# Fitting a nanobody to a lipocalin-like domain

How should a binder cover a surface where hydrophobic side chains lie among hydroxyls, amides and acids? Burying the first kind is favorable, but polar groups that lose their water need new partners. This is the problem posed by the strands and loops of the target, a lipocalin-like domain-containing protein from Flavobacteriaceae.

Target sequence: MKKLLLLLTISLTMSCNDSKYAEAIVGEWECVSWIDTASSKEKCNNNAYFSFKKDMTYTSKVGAQETNGIYKIVDGVLYSTPKDKLEIAVEINTLNADTLSFTMSRSGNEEILTLIKKK

Starting nanobody: EVQLVESGGGLVQAGGSLRLSCAASGSVSDIVIMGWYRQAPGKQRVVVASITSSGNTFYSNSVKGRFTISRDNAKNTVYLQMNSLKPEDTAVYYCWLIDRKRTKYWGQGTQVTVSS

A model of the two together, with the target as the first chain:
Amino acid sequence: MKKLLLLLTISLTMSCNDSKYAEAIVGEWECVSWIDTASSKEKCNNNAYFSFKKDMTYTSKVGAQETNGIYKIVDGVLYSTPKDKLEIAVEINTLNADTLSFTMSRSGNEEILTLIKKK
Amino acid sequence: EVQLVESGGGLVQAGGSLRLSCAASGSVSDIVIMGWYRQAPGKQRVVVASITSSGNTFYSNSVKGRFTISRDNAKNTVYLQMNSLKPEDTAVYYCWLIDRKRTKYWGQGTQVTVSS
Repeated sequence: MKKLLLLLTISLTMSCNDSKYAEAIVGEWECVSWIDTASSKEKCNNNAYFSFKKDMTYTSKVGAQETNGIYKIVDGVLYSTPKDKLEIAVEINTLNADTLSFTMSRSGNEEILTLIKKK
Repeated sequence: EVQLVESGGGLVQAGGSLRLSCAASGSVSDIVIMGWYRQAPGKQRVVVASITSSGNTFYSNSVKGRFTISRDNAKNTVYLQMNSLKPEDTAVYYCWLIDRKRTKYWGQGTQVTVSS
């Protein structure tokens, strides 16, 4: 009785935004802008592609570099764990049916990536 | 088939302000992102600011806090309000957009000159 009630309360406290984000991110995404805020360089020359699956796995291709791993979304943060590497957290700026934008920090430098969903 | 029409450039003294505008005309079906690049004499063209169709903004560190980008989706127009201008802001400013088909369009550029 107490364990069942605890499970129900945990389920009721889950964020609606996390569920919407988890549904919306599933699919294939192509880069349209990737800007380094310090250098002001554009790095997105159709060389970045991301695929997020319902089973919480992802793949990405950036130039010739292919990566795969697992992901989760918690409180508007995308957590990705590349195979055999440490977890990376990125802040989601926008995630809807056709646009994904997030901010990454690399060596103390912010980068902003904007992607559109491939149909 | 898409044309970008820029306006608002010119000569201004340091500390002054300018407002750039750029209107997209022609067969632009879905704009994903619009923005501004600049190219200073002897340097490469770099991003200044951009804005997505959903209103998310980006600013390079050199202009953050001084420049404001905005857009009017109904008019397919992007604006750059440039305040507290410095001689280092002297450049040709290029309007730019990417549509849903990932096609990139550029304006012809407008000169901004900031004198000391």

Every structure here is a computed model, and every effect on binding is predicted from such models, not measured. Numbering is sequential along each chain and follows no antibody scheme. Each variant is made from, and compared with, the working design, the best so far.

1. What does tyrosine in place of the binder's Val32 do, given that this CDR1 valine rests against target Ile116? Predicted binding is far weaker. The model finds no reliable placement for the nanobody, so any explanation is an inference, but the ring may be too large for the space.

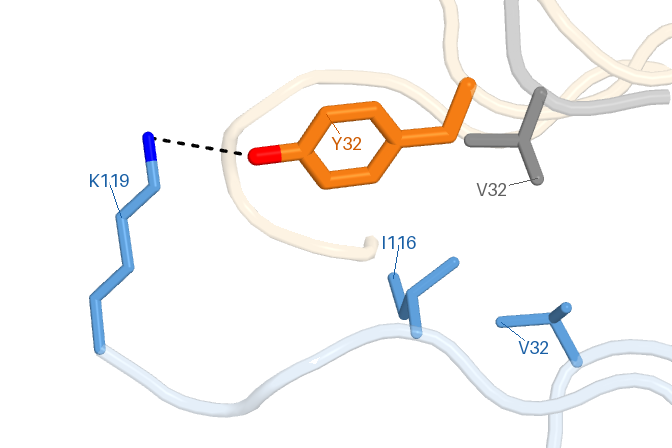
Tyrosine (orange) in place of binder Val32 (gray), with target Val32, Ile116 and Lys119 in blue. Dashes in these pictures mark polar contacts in a single prediction; some don't hold up in repeat predictions, and the text doesn't count them.

2. Ile98 in CDR3 contacts the target's Val32. How does leucine in place of Ile98 fare? It ranks lower, and the bound arrangement is uncertain. Both side chains are hydrophobic and equal in size, so the position of the branch probably matters.

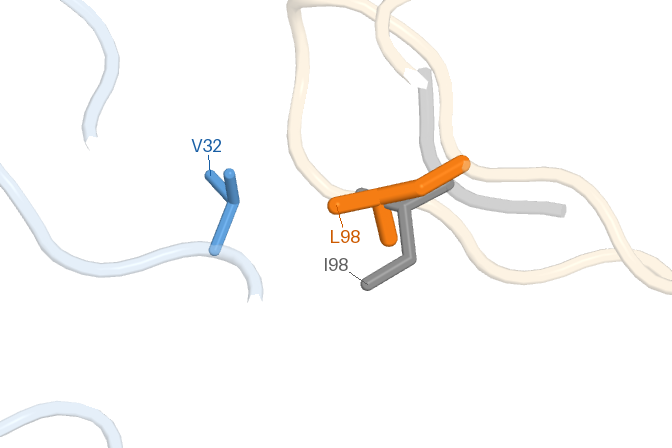
Leucine in place of Ile98, beside target Val32.

3. What follows from threonine in place of Tyr59, a CDR2 residue that grazes target Thr37? The replacement is predicted to be harmless, but is not kept. Threonine makes no lasting contact, while binder Ser54 gains a hydrogen bond to target Thr94. The ring apparently contributes little.

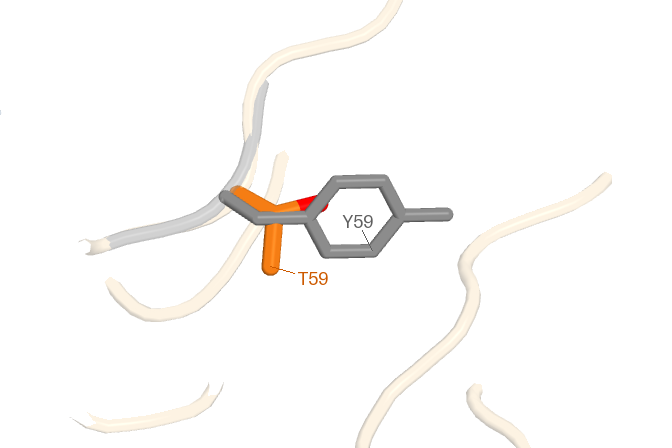
Threonine in place of Tyr59, with no target residue near enough to draw.

4. Lys104 in CDR3 has no consistent partner on the target. Does arginine in place of Lys104 change anything? The variant ranks about the same, and lysine stays. Arginine just reaches target Val32 and Glu42, probably too lightly to matter.

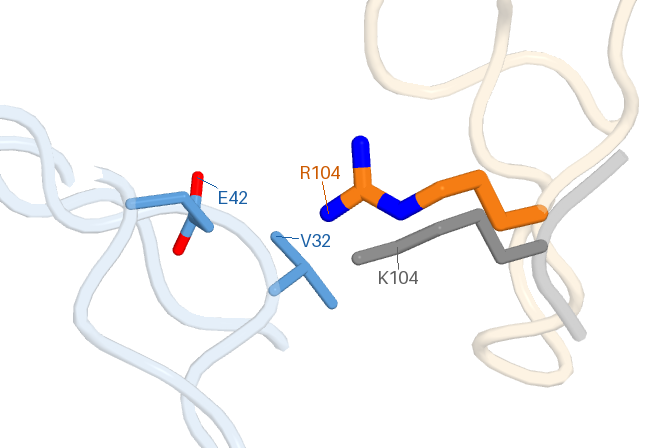
Arginine in place of Lys104, with target Val32 and Glu42.

5. What about tyrosine in place of Ser50, which brushes target Ile35 from CDR2? This variant is expected to be a weaker binder. No dependable complex emerges, perhaps because a position that holds a small serine lacks room for a ring.

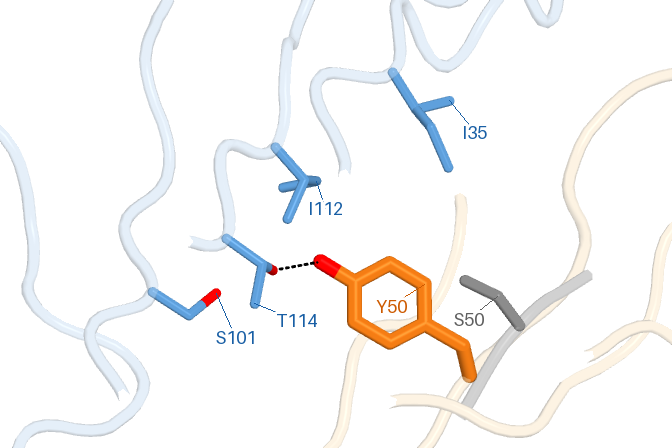
Tyrosine in place of Ser50, with target Ile35, Ser101, Ile112 and Thr114.

6. Ser54 in CDR2 makes only slight contact with target Thr94. How does glutamate in place of Ser54 compare? Predicted binding is stronger, and this becomes the working design. Glutamate lies against target Thr94 and Thr99 and hydrogen-bonds to Asn96 and Thr99. Its length likely brings an acceptor within reach of these donors, outweighing the loss of binder Arg100's salt bridge to target Asp98.

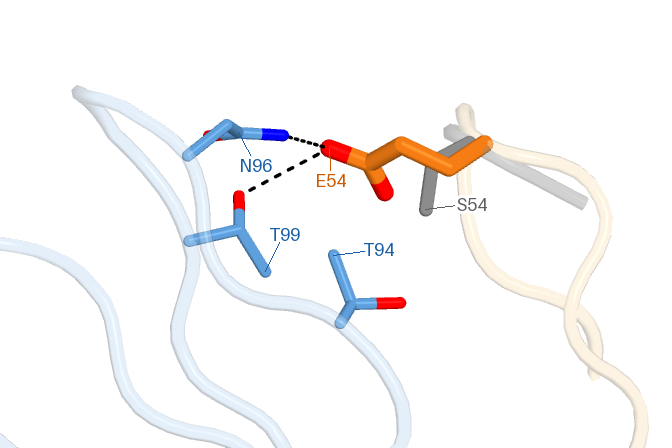
Glutamate in place of Ser54, with target Thr94, Asn96 and Thr99.

7. What is the effect of alanine in place of binder Ile33, a CDR1 residue that hardly meets the target's Ser33? It is predicted to be harmful. Alanine keeps no regular contact, but so small a loss does not readily explain the result. Isoleucine may help support the binder's own loops.

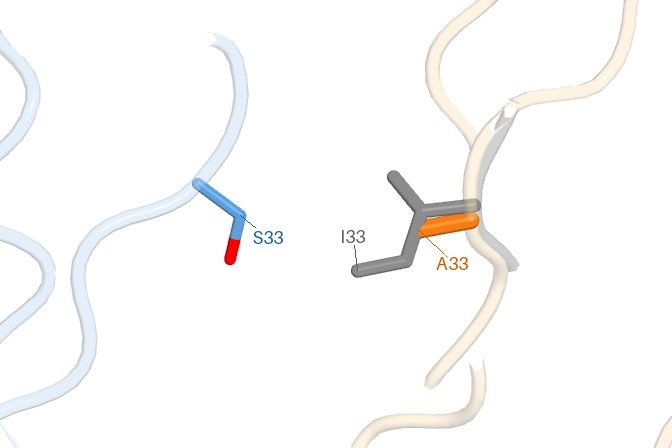
Alanine in place of binder Ile33, near target Ser33.

8. Arg102 in CDR3 lies across target Glu30, Val32 and Ile116, forming a salt bridge with Glu30 and a hydrogen bond to the Cys31 backbone. Where does lysine in place of Arg102 rank? It comes out about level, and arginine stays. Lysine loses the Val32 and Cys31 contacts but retains Ile116 and the salt bridge, suggesting that a positive charge on a long chain suffices.

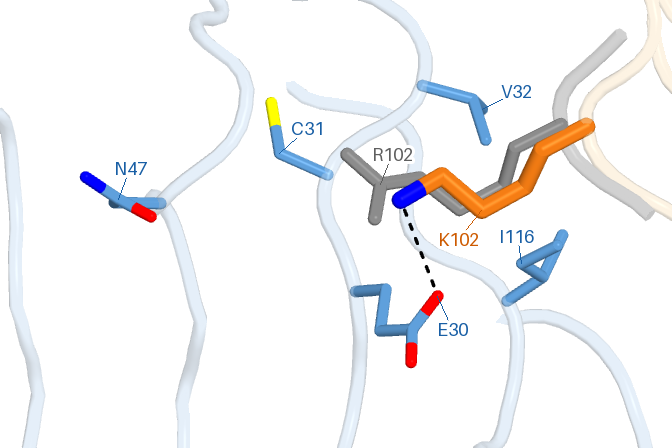
Lysine in place of Arg102, with target Glu30, Cys31, Val32 and Ile116.

9. Asn56 in CDR2 hydrogen-bonds to target Thr94. What happens with valine in place of Asn56? The variant ranks higher, so valine joins Glu54 in the working design. It gives up the hydrogen bond and sits against target Asn93. An exposed hydrogen bond competes with water, so compact packing may be worth more here.

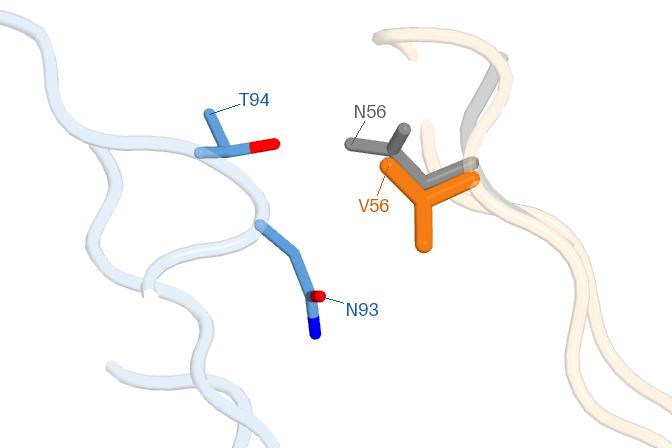
Valine in place of Asn56, with target Asn93 and Thr94.

10. Phe58 in CDR2 covers target Ile35, Thr37 and Ile112. What comes of lysine in place of Phe58? Predicted binding is much weaker, and the nanobody cannot be positioned with confidence. A likely cost is putting a charge against two isoleucines, which cannot make up for its lost water.

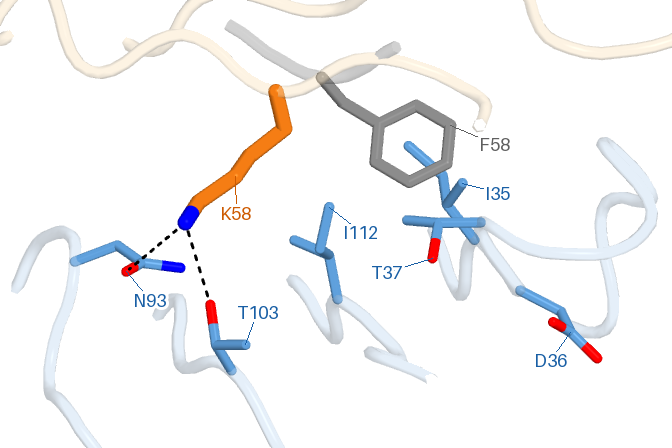
Lysine in place of Phe58, with target Ile35, Thr37 and Ile112.

11. With Val56 now resting on target Asn93, how does tyrosine in place of Val56 do? It ranks far lower. Tyrosine both contacts Asn93 and hydrogen-bonds to it, but the binder's framework Asn61 loses a hydrogen bond to target Thr37. The bulky ring may shift the nanobody, gaining locally at the expense of the wider fit.

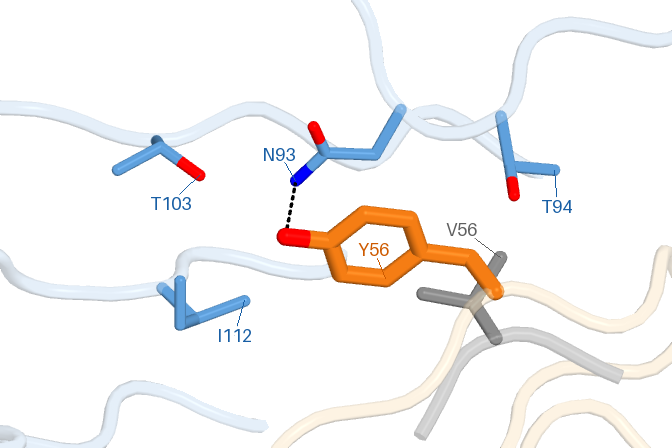
Tyrosine in place of Val56, with target Asn93, Thr94, Thr103 and Ile112.

12. What results from serine in place of Phe58, which covers target Ile35, Thr37 and Ile112, together with threonine in place of Tyr59, which grazes Thr37? The variant is expected to be a stronger binder, and both replacements enter the working design. Ser58 keeps only the Ile112 contact, and Thr59 still skims Thr37. In the framework, Ser60 gains a hydrogen bond to target Ser40 and Asn61 meets target Ala38, while Glu54 in CDR2 loses its bond to target Asn96. Smaller side chains may let the framework settle closer. Thr59 alone is neutral in an earlier design, but Ser58 is not tested alone, so the gain belongs to the pair.

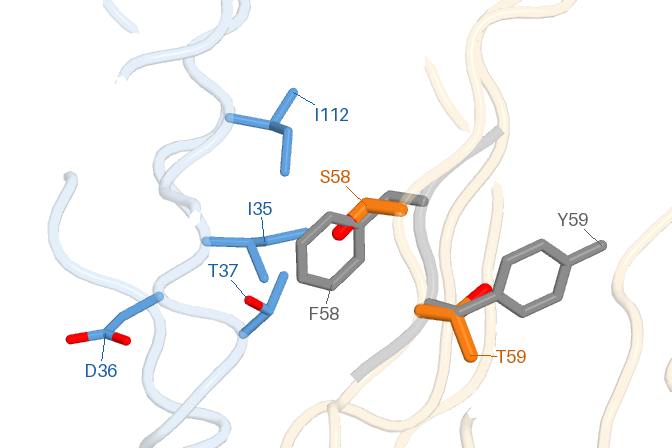
Serine in place of Phe58 and threonine in place of Tyr59, with target Ile35, Thr37 and Ile112.

13. Binder Ser50 brushes target Ile35, while Arg100 in CDR3 contacts target Ile116 and hydrogen-bonds to Thr99 and the Asp98 backbone. What do arginine in place of Ser50 and lysine in place of Arg100 do together? They are predicted to be very harmful. Yet Arg50 contacts target Ser33 and Ile35, hydrogen-bonds to Ser33 and forms a salt bridge with Glu42. Lys100 trades arginine's contacts for a salt bridge with Asp98, binder Ile33 meets target Thr114, and Glu54 regains its bond to Asn96. These contacts do not explain the drop, and neither replacement can be singled out.

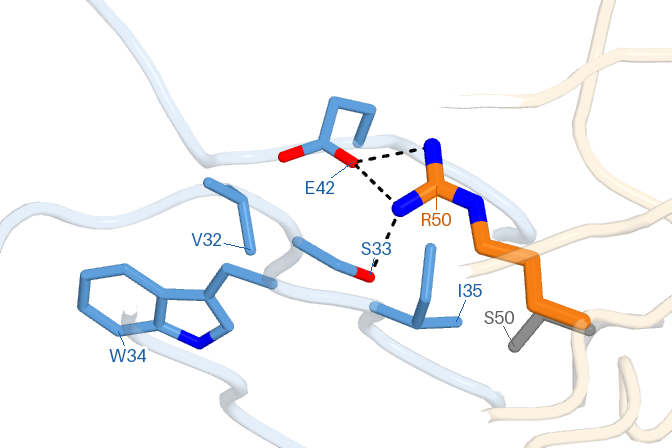
Arginine in place of Ser50, with target Ser33, Ile35 and Glu42.

14. In the present working design, Arg102 touches target Ile116, pairs with Glu30 and bonds to the Cys31 backbone. How does lysine in place of Arg102 fare in this setting? Predicted binding is essentially unchanged, and arginine remains. Lysine drops the backbone bond, keeps the other contacts and adds target Val32, while binder Glu54 picks up target Thr99. Charge and reach again seem sufficient.

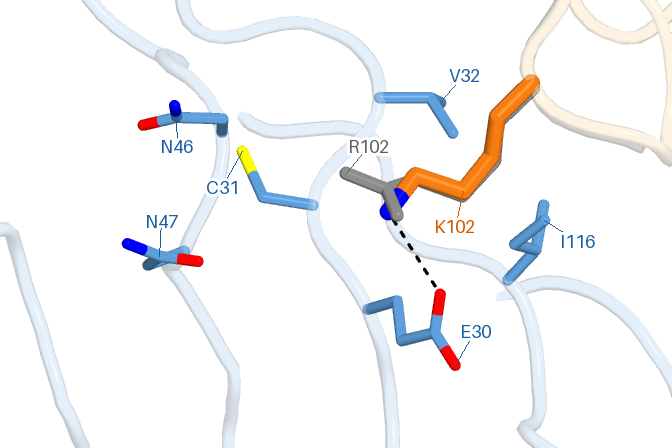
Lysine in place of Arg102, near target Glu30, Cys31, Val32 and Ile116.

15. Binder Ser58 contacts target Ile112, and binder Ile98 contacts target Val32. What is the outcome of tryptophan in place of Ser58 with tyrosine in place of Ile98? The variant ranks much lower and yields no trustworthy bound structure. Either large ring could crowd the hydrophobic surface, but their effects cannot be separated.

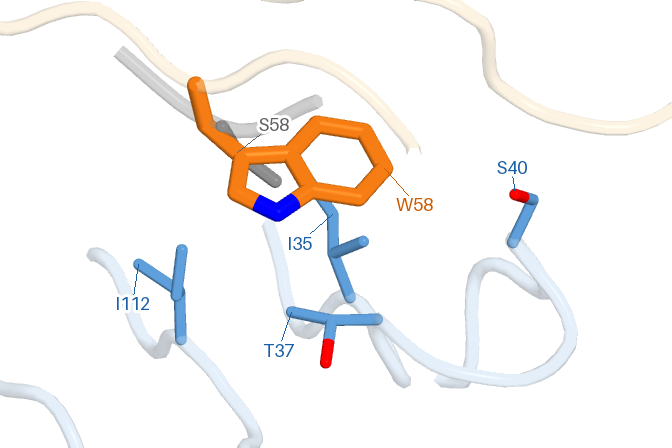
Tryptophan in place of Ser58, with target Ile35, Thr37, Ser40 and Ile112.

16. What of tyrosine in place of Ser50, at the edge of target Ile35, combined with leucine in place of Glu54, which lies on target Thr94? A far weaker binder is expected, and its contacts are unresolved. Tyr50 is unfavorable alone in an earlier design, and leucine may add to the cost because its side chain cannot hydrogen-bond to polar neighbors.

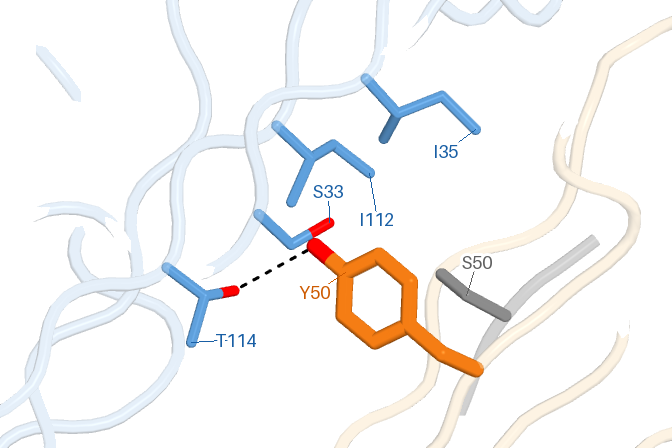
Tyrosine in place of Ser50, with target Ser33, Ile35, Ile112 and Thr114.

17. Binder Ile33 lightly touches target Ser33 and Thr114, and Glu54 rests on Thr94. How do arginine in place of Ile33 and leucine in place of Glu54 affect the design? Predicted binding is far weaker, with no clear binding geometry. A crowded charge at position 33, a lost acceptor at 54, or both could be responsible.

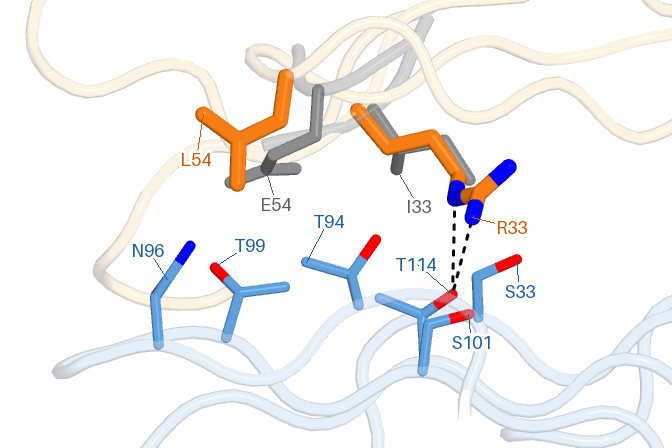
Arginine in place of Ile33 and leucine in place of Glu54, with target Ser33, Thr94, Asn96, Thr99 and Thr114.

The best design overall is variant 12, which carries Glu54, Val56, Ser58 and Thr59, all in CDR2. It ranks far higher than the starting nanobody, and its interface is modelled with confidence.

Final sequence: EVQLVESGGGLVQAGGSLRLSCAASGSVSDIVIMGWYRQAPGKQRVVVASITSEGVTSTSNSVKGRFTISRDNAKNTVYLQMNSLKPEDTAVYYCWLIDRKRTKYWGQGTQVTVSS

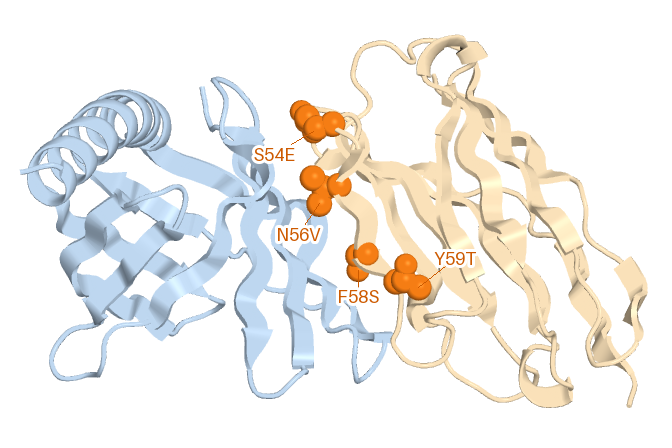
The final complex, with the target pale blue, the binder pale orange and the side chains that differ from the start as orange spheres.

What, then, does this target want from a binder? The predictions favor branched aliphatic side chains on its hydrophobic strand residues, with binder Val32 on target Ile116 and binder Ile98 on target Val32. They also favor keeping binder Ile33, and accept arginine or lysine at position 102 opposite target Glu30. Binder Arg100 bonds to target Asp98 and Thr99, while framework Val46, Val47, Ser60 and Asn61 hold the target's stretch from Ile35 to Ser40, although no variant isolates their contributions.

In CDR2, the predictions favor glutamate at 54 near the target's threonines, compact valine at 56, and the small pair Ser58 and Thr59. They disfavor tyrosine at binder positions 32, 50 and 56, leucine at 98, and lysine at 58 beside the target's isoleucines.